# Editing a nanobody against a WXG100 family protein

The target is a WXG100 family type VII secretion target from Lapillicoccus.

Target sequence: MGVFAKGMDPAVIDASGDKFNQFKTELIDIANAVTSTVQTIHSNWEGTDASQFVSDWNGKKAQVTAAADTLGQLGQKLKSNAQQQQSTSAG

Starting nanobody, numbered sequentially along the chain: QVKLQESGGGLVQPGGSLRLSCASSVPLSRIVIMGWYRQAPGKQRELVAGILSTGKTRYADSVKGRFTISRDDAKNTVFLQMNSLTTEDTAVYYCNAHVLEYPDVVEYWGQGTQVTVSS

In silico complex, binder last:
């Protein structure tokens, strides 16, 4: 009977935490790439209320950044839980 | 690979209307900015209308009040409704999209559709 038959292996839980931290990084990278693209393209468009176009995107970026922070917090919780399980089992 | 396919161009009398369509081979949720540009003979390509993934729109001053850009996510299609056309609107109209292809945003163009306003 394996120690991990009922729950997840602490190493698997730790790796899942790493995946959430990776997702956080990817979301931030995406937000930065989109921001740069919107700013560059919009600054080259002539005419009217350029700031409103960028301002609308900046509002959505805040939502993406908040989601990235949540993924990071979930990743940290999973890694802490895995570490605690390993310490308990080693005793 | 992203493909953009324009349709709806043609010959129309002054004061008439046309509706252009741009079908995308990828979901519009992957598109950061999509829009319409036009190029008349001997002139530089210019923005006509754009739409962000957030739904915010922008128009060239010369078309404000006459043209409307919209999107249909279920059909992966962006439209340009062109009303009150004048001969100065005669041009090849191009669909343009900036598509998220992590970690980059990549620009794509359609082949263009001719709009001719003539009596």
């Amino acid at each position: 009977m394996g120690v991990f038959a009922k729950g997840m292996d602490p190493a698997v839980i730790d790796a899942s935490g790493d995946k959430f931290n990776q997702f956080k990084t990817e979301l931030i990278d995406i937000a930065n790439a989109v921001t740069s693209t919107v700013q560059t393209i919009h600054s080259n468009w002539e005419g009217t209320d350029a700031s409103q176009f960028v301002s609308d995107w900046n509002g959505k970026k805040a939502q993406v950044t908040a989601a990235a922070d949540t993924l990071g917090q979930l990743g940290q919780k999973l890694k802490s839980n895995a570490q605690q399980q390993q310490s308990t089992s080693a005793g | 690979q992203v493909k953009l396919q324009e349709s709806g161009g043609g010959l129309v009398q002054p004061g008439g209307s046309l509706r252009l369509s741009c079908a995308s081979s990828v979901p519009l949720s992957r598109i950061v900015i999509m829009g319409w540009y036009r190029q008349a003979p001997g002139k530089q390509r210019e923005l006509v209308a754009g739409i962000l993934s957030t739904g915010k729109t922008r128009y060239a001053d010369s078309v404000k009040g006459r043209f409307t850009i919209s999107r249909d996510d279920a059909k992966n299609t962006v439209f340009l409704q062109m009303n009150s056309l004048t001969t100065e609107d005669t041009a090849v109209y191009y669909c343009n999209a900036h598509v998220l292809e992590y970690p980059d945003v990549v620009e794509y163009w359609g082949q263009g559709t001719q709009v001719t306003v003539s009596s």

All structures and effects on binding described here are computed, and none has been tested by experiment.

## Design 1: L52S

With L52S, the predicted affinity of the binder for the target falls. Leu52, in the binder's CDR2, rests against target Phe53. Serine is small and polar and probably covers that ring poorly, though the variant's pose is too uncertain to confirm this. Leucine stays.

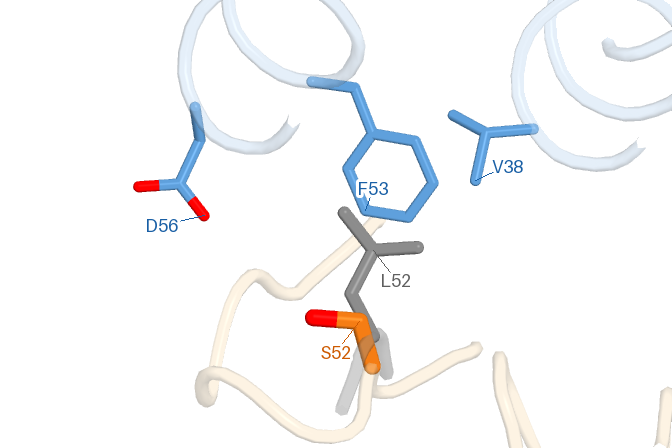
L52S overlaid on the earlier pose near target Val38, Phe53 and Asp56, with the old side chain gray, the new one orange and target residues blue. Throughout, dashed lines are the polar contacts of just the one model drawn; the text follows the consensus of the predictions, so the two can differ.

## Design 2: Y102W

Swap in Y102W and the nanobody ends up a weaker predicted binder. In CDR3, Tyr102 lies against target Glu26, Asp29 and Ile30 and hydrogen bonds to Asp29. Tryptophan is bulkier and may fit this helical surface less well, but it yields no reliable pose. The edit is dropped.

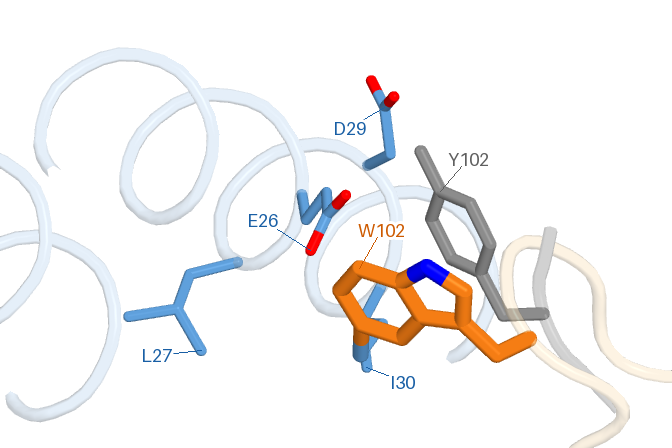
Y102W near target Glu26, Leu27, Asp29 and Ile30.

## Design 3: I33M and Y102M

With I33M and Y102M in place, the binder is predicted to underperform the best design so far. Ile33, in CDR1, meets a hydrophobic patch of target Ile41, Trp45 and Phe53. Flexible methionines replace both this branched side chain and the Tyr102 ring. The pose is uncertain, and either edit could be responsible. Neither is kept.

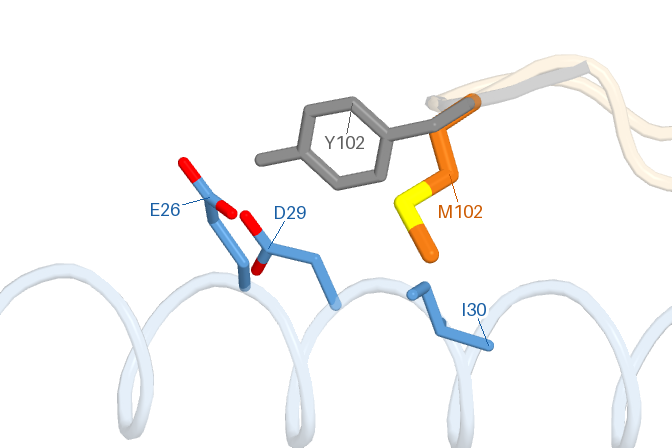
Y102M overlaid on the earlier pose near target Glu26, Asp29 and Ile30.

## Design 4: R58Q and Y102R

With R58Q and Y102R, the binder is expected to bind about as tightly. Arg58, in CDR2, lies against target Trp45 and hydrogen bonds to the backbone of Glu46. Glutamine removes its charge, while an arginine at 102 might suit the target's acidic Glu26 and Asp29. No dependable pose shows whether these effects offset each other, and the starting design stands.

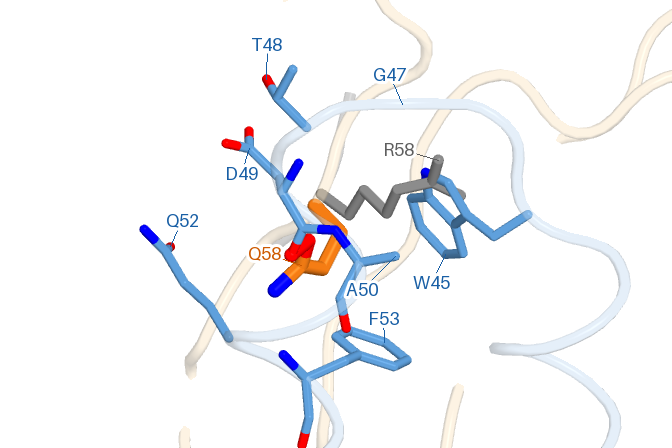
R58Q near target Trp45, Asp49, Gln52 and Phe53.

## Design 5: I33F

With I33F, the predicted affinity rises. Phenylalanine touches the same target residues as isoleucine, Ile41, Trp45 and Phe53, and its broad ring probably fills this patch better.

Nearby, binder Arg58 gains contact with target Gln52 and a salt bridge to Asp56, and the backbone of binder Tyr59 hydrogen bonds to Asp49. The binder loses hydrogen bonds from Tyr37 to Trp45 and from Arg58 to Glu46, along with Lys56's packing against Asp56. I33F is carried forward.

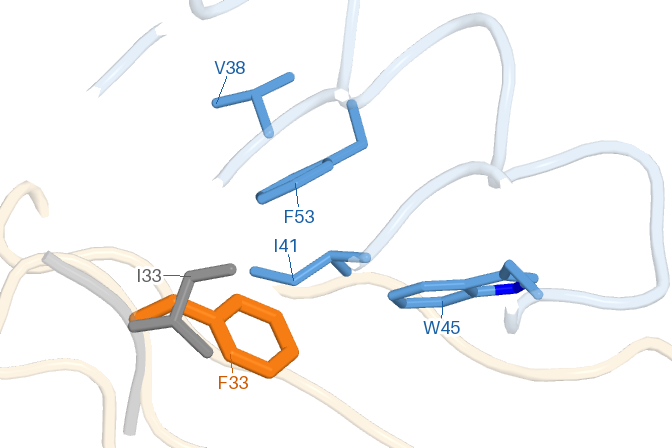
I33F among target Val38, Ile41, Trp45 and Phe53.

## Design 6: G50R

Swap in G50R and the nanobody is predicted to bind much like the best design so far. Gly50, in CDR2, only grazes target Trp45. Arginine forms a salt bridge with target Glu26 in a different pose, so this is a rearranged interface, not a bond added to the existing one. Glycine stays.

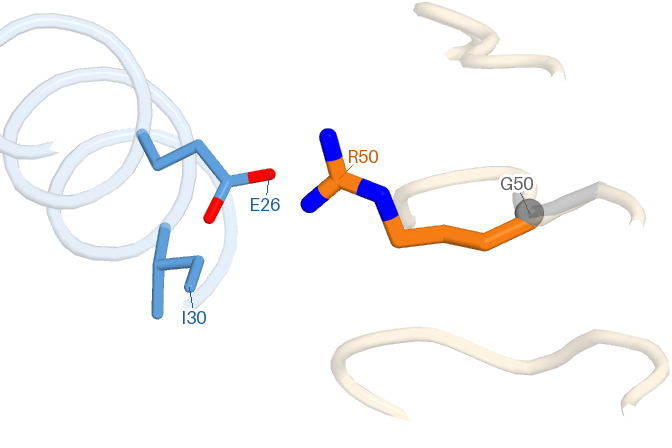
G50R near target Glu26 and Ile30, with the old binder overlaid on the new pose.

## Design 7: L52I

With L52I in place, the binder roughly matches the best design so far in predicted affinity. Isoleucine preserves the contact with target Phe53, while binder Lys56 now packs against Asp56 and binder Arg58 against Phe53. Together with L52S, this suggests that position 52 needs hydrophobic bulk more than an exact shape. Leucine is retained.

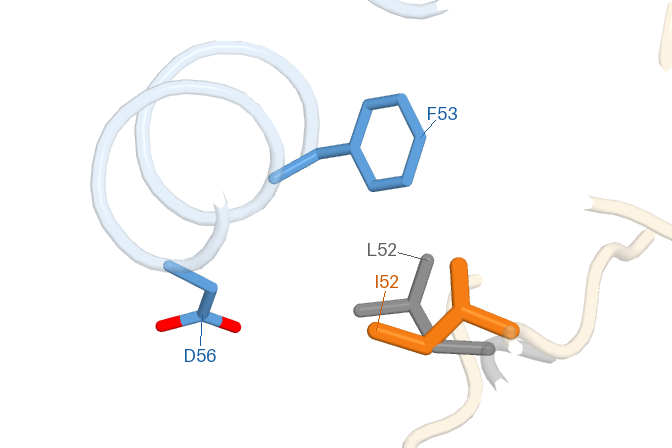
L52I near target Phe53 and Asp56.

## Design 8: Y102F and D104N

With Y102F and D104N, the binder is expected to bind far less tightly. Phenylalanine lacks the hydroxyl with which Tyr102 can hydrogen bond to target Asp29. Asparagine removes the charge of Asp104, a CDR3 residue that just brushes target Ala33. With paired edits and no trustworthy pose, the loss cannot be assigned to the hydroxyl alone. Both are discarded.

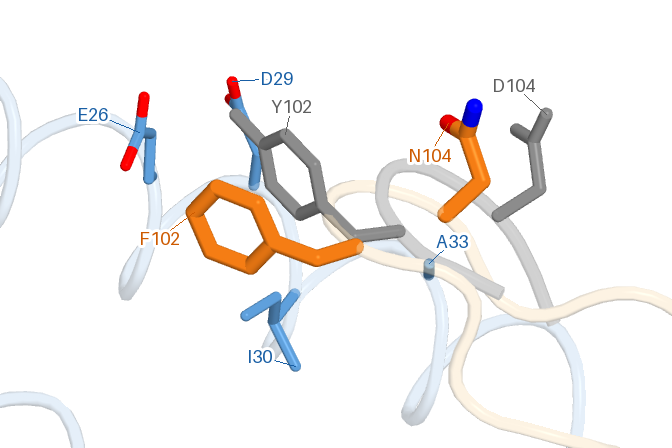
Y102F and D104N near target Glu26, Asp29, Ile30 and Ala33.

## Design 9: V32L and L100N

With V32L and L100N, the predicted affinity falls sharply. Val32 in CDR1 contacts target Val34, and Leu100 in CDR3 contacts Ile30, a helical turn away. The larger leucine may crowd the former site, and polar asparagine may suit the latter poorly. The model cannot place this variant reliably, and neither edit is kept.

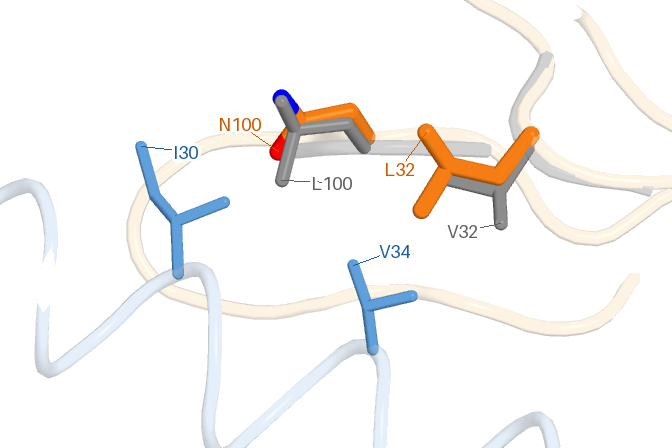
V32L and L100N overlaid on the earlier pose near target Ile30 and Val34.

## Design 10: K56T and Y59A

Swap in K56T and Y59A, both in CDR2, and the nanobody ends up a stronger predicted binder. Lys56 forms a salt bridge with target Asp56. Threonine instead hydrogen bonds to that aspartate and nestles against it, Gln52 and Phe53. Ala59 loses tyrosine's backbone hydrogen bond to target Asp49 and only skims Trp45.

Binder Arg58 gains contact with Phe53 but gives up its salt bridge to Asp56, while binder Phe33 leaves Trp45 and binder Asp61 leaves Gly47. Close packing by a short polar side chain may outweigh the exposed salt bridges, although neither edit is tested alone. Both are carried forward.

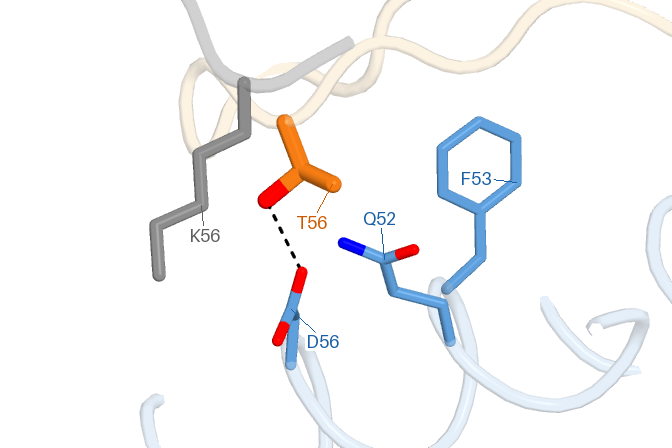
K56T beside target Gln52, Phe53 and Asp56.

## Design 11: F33P and P103T

With F33P and P103T in place, the binder is predicted to underperform the best design so far by a wide margin. Proline removes the ring that rests on target Ile41 and Phe53, and it constrains the backbone. Pro103, in CDR3, makes only glancing contact with target Asp29 and Ala33. The pose is unreliable, but position 33 is the likelier cause given its hydrophobic contacts. Both edits are dropped.

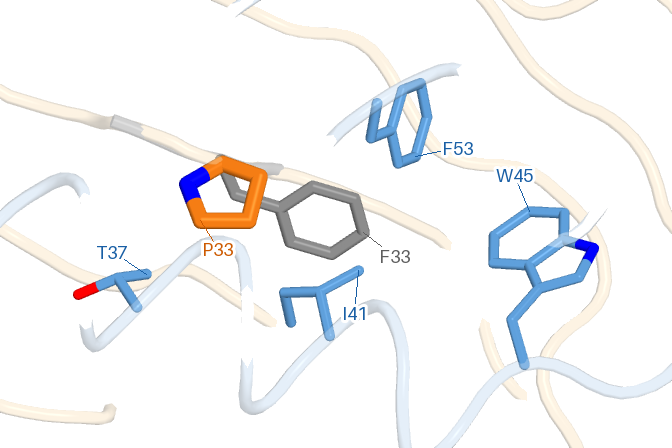
F33P overlaid on the earlier pose near target Thr37, Ile41, Trp45 and Phe53.

## Design 12: S53F and R58K

With S53F and R58K, the binder is expected to bind more tightly. Ser53, in CDR2, has no consistent contact with the target, whereas phenylalanine reaches target Val34 and Trp57. Lys58 keeps arginine's contacts with target Trp45 and Phe53 and its hydrogen bond to the Asp49 backbone, trading packing against Asp49 and Ala50 for Thr48. The added hydrophobic contact is a plausible source of the gain, but the edits are not separated. Both are carried forward.

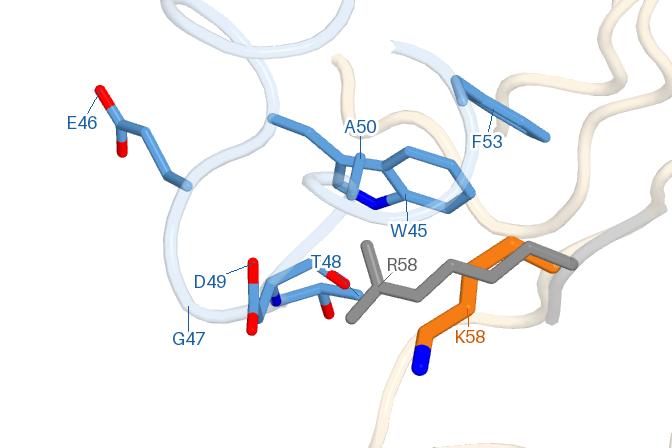
R58K near target Trp45, Thr48, Asp49 and Phe53.

## Design 13: T56W

With T56W, the predicted affinity falls steeply. Tryptophan still touches target Phe53 but loses threonine's contact with Gln52 and hydrogen bond to Asp56. Binder Thr54 also loses its packing and hydrogen bond with Asp56, and binder Lys58 leaves Phe53, though it gains a salt bridge to Asp49. The large ring seems to disrupt a closely fitted polar site. Threonine stays.

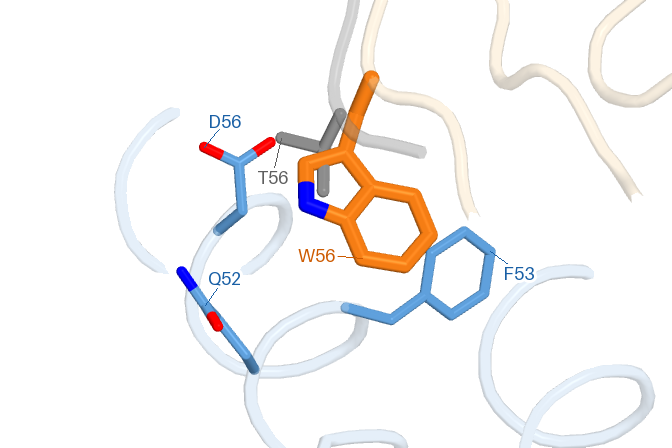
T56W beside target Gln52, Phe53 and Asp56.

## Design 14: I31V

Swap in I31V and the nanobody is expected to bind much as before. Neither side chain at this CDR1 position makes lasting contact with the target, so removing a carbon probably matters little. The edit is not adopted.

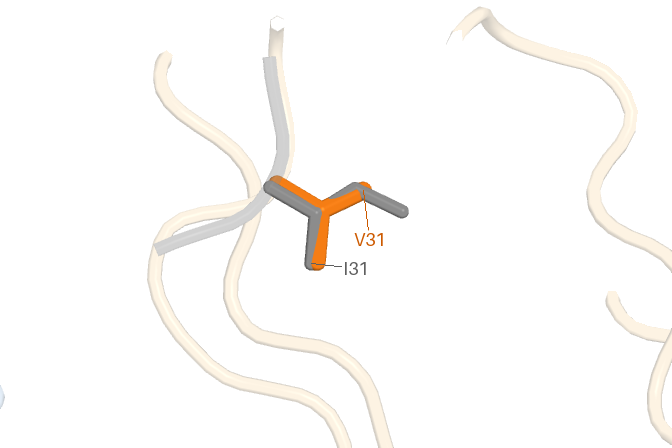
I31V, with no target residue close enough to be drawn.

## Design 15: I31V and P103T

With I31V and P103T in place, the binder roughly matches the best design so far in predicted affinity. Val31 again makes no stable contact. Thr103 settles against target Glu26, Asp29 and Ile30, while binder Tyr102 leaves Asp29 and Ile30 and moves its hydrogen bond to Glu26. One residue appears to compensate for the other. This tolerance also points to F33P as the main problem in design 11. Neither edit is kept.

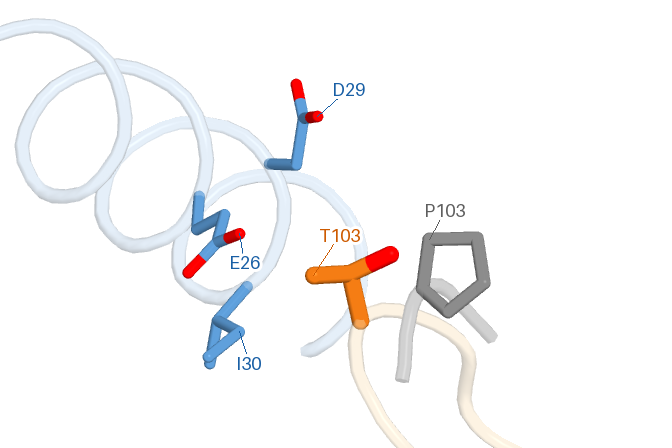
P103T near target Glu26, Asp29 and Ile30.

## Design 16: Y102G

With Y102G, the binder is expected to bind less tightly. Glycine loses tyrosine's packing against target Glu26 and Asp29 and its hydrogen bond to Asp29, leaving only a faint touch on Ile30. Uncovering this surface, and perhaps loosening CDR3, probably explains the loss. Tyrosine stays.

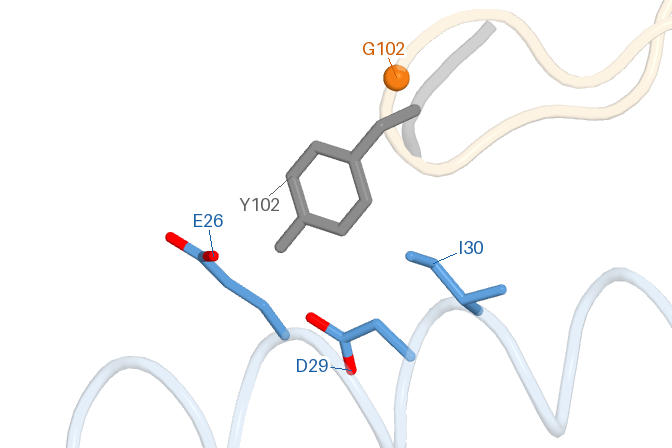
Y102G near target Glu26, Asp29 and Ile30.

## What this target wants from a binder

The best design overall is design 12, which carries I33F, S53F, K56T, R58K and Y59A. It is predicted to bind far more strongly than the starting nanobody, with moderate confidence in the modeled interface.

Final sequence: QVKLQESGGGLVQPGGSLRLSCASSVPLSRIVFMGWYRQAPGKQRELVAGILFTGTTKAADSVKGRFTISRDDAKNTVFLQMNSLTTEDTAVYYCNAHVLEYPDVVEYWGQGTQVTVSS

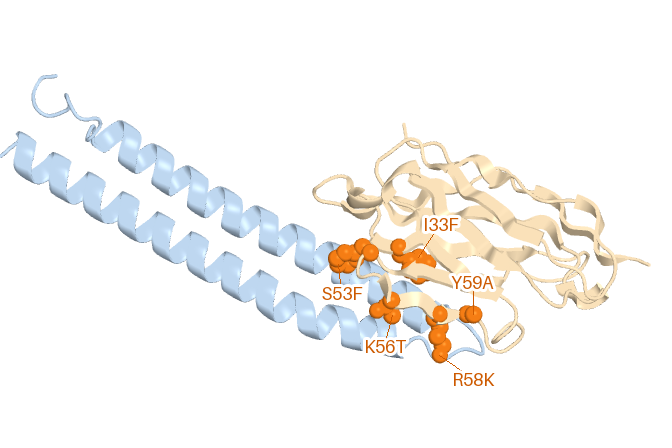
The final complex, with the target pale blue, the binder pale orange and side chains that differ from the start as orange spheres.

The predictions favor hydrophobic cover for the target's helices: phenylalanine at binder position 33 against Ile41 and Phe53, and leucine or isoleucine at 52 against Phe53. The binder's own Phe53, introduced together with Lys58, extends this cover to target Val34 and Trp57. Binder Val32 and Leu100 meet target Val34 and Ile30, while the unedited His98 and Val105 lie against Thr37.

Around this core, the models favor small polar side chains at target Asp56, supplied by binder Thr54 and Thr56. Binder Lys58 lies along the Trp45 loop and hydrogen bonds to its backbone. Tyrosine is the best-supported choice at 102, combining packing with a hydrogen bond to the acidic Glu26 and Asp29 patch, although arginine is tolerated alongside R58Q.

The predictions argue against serine at 52, tryptophan at 56, tryptophan or glycine at 102, and probably proline at 33, as well as the pairs I33M with Y102M, Y102F with D104N, and V32L with L100N. A new salt bridge alone is no assurance of better predicted binding.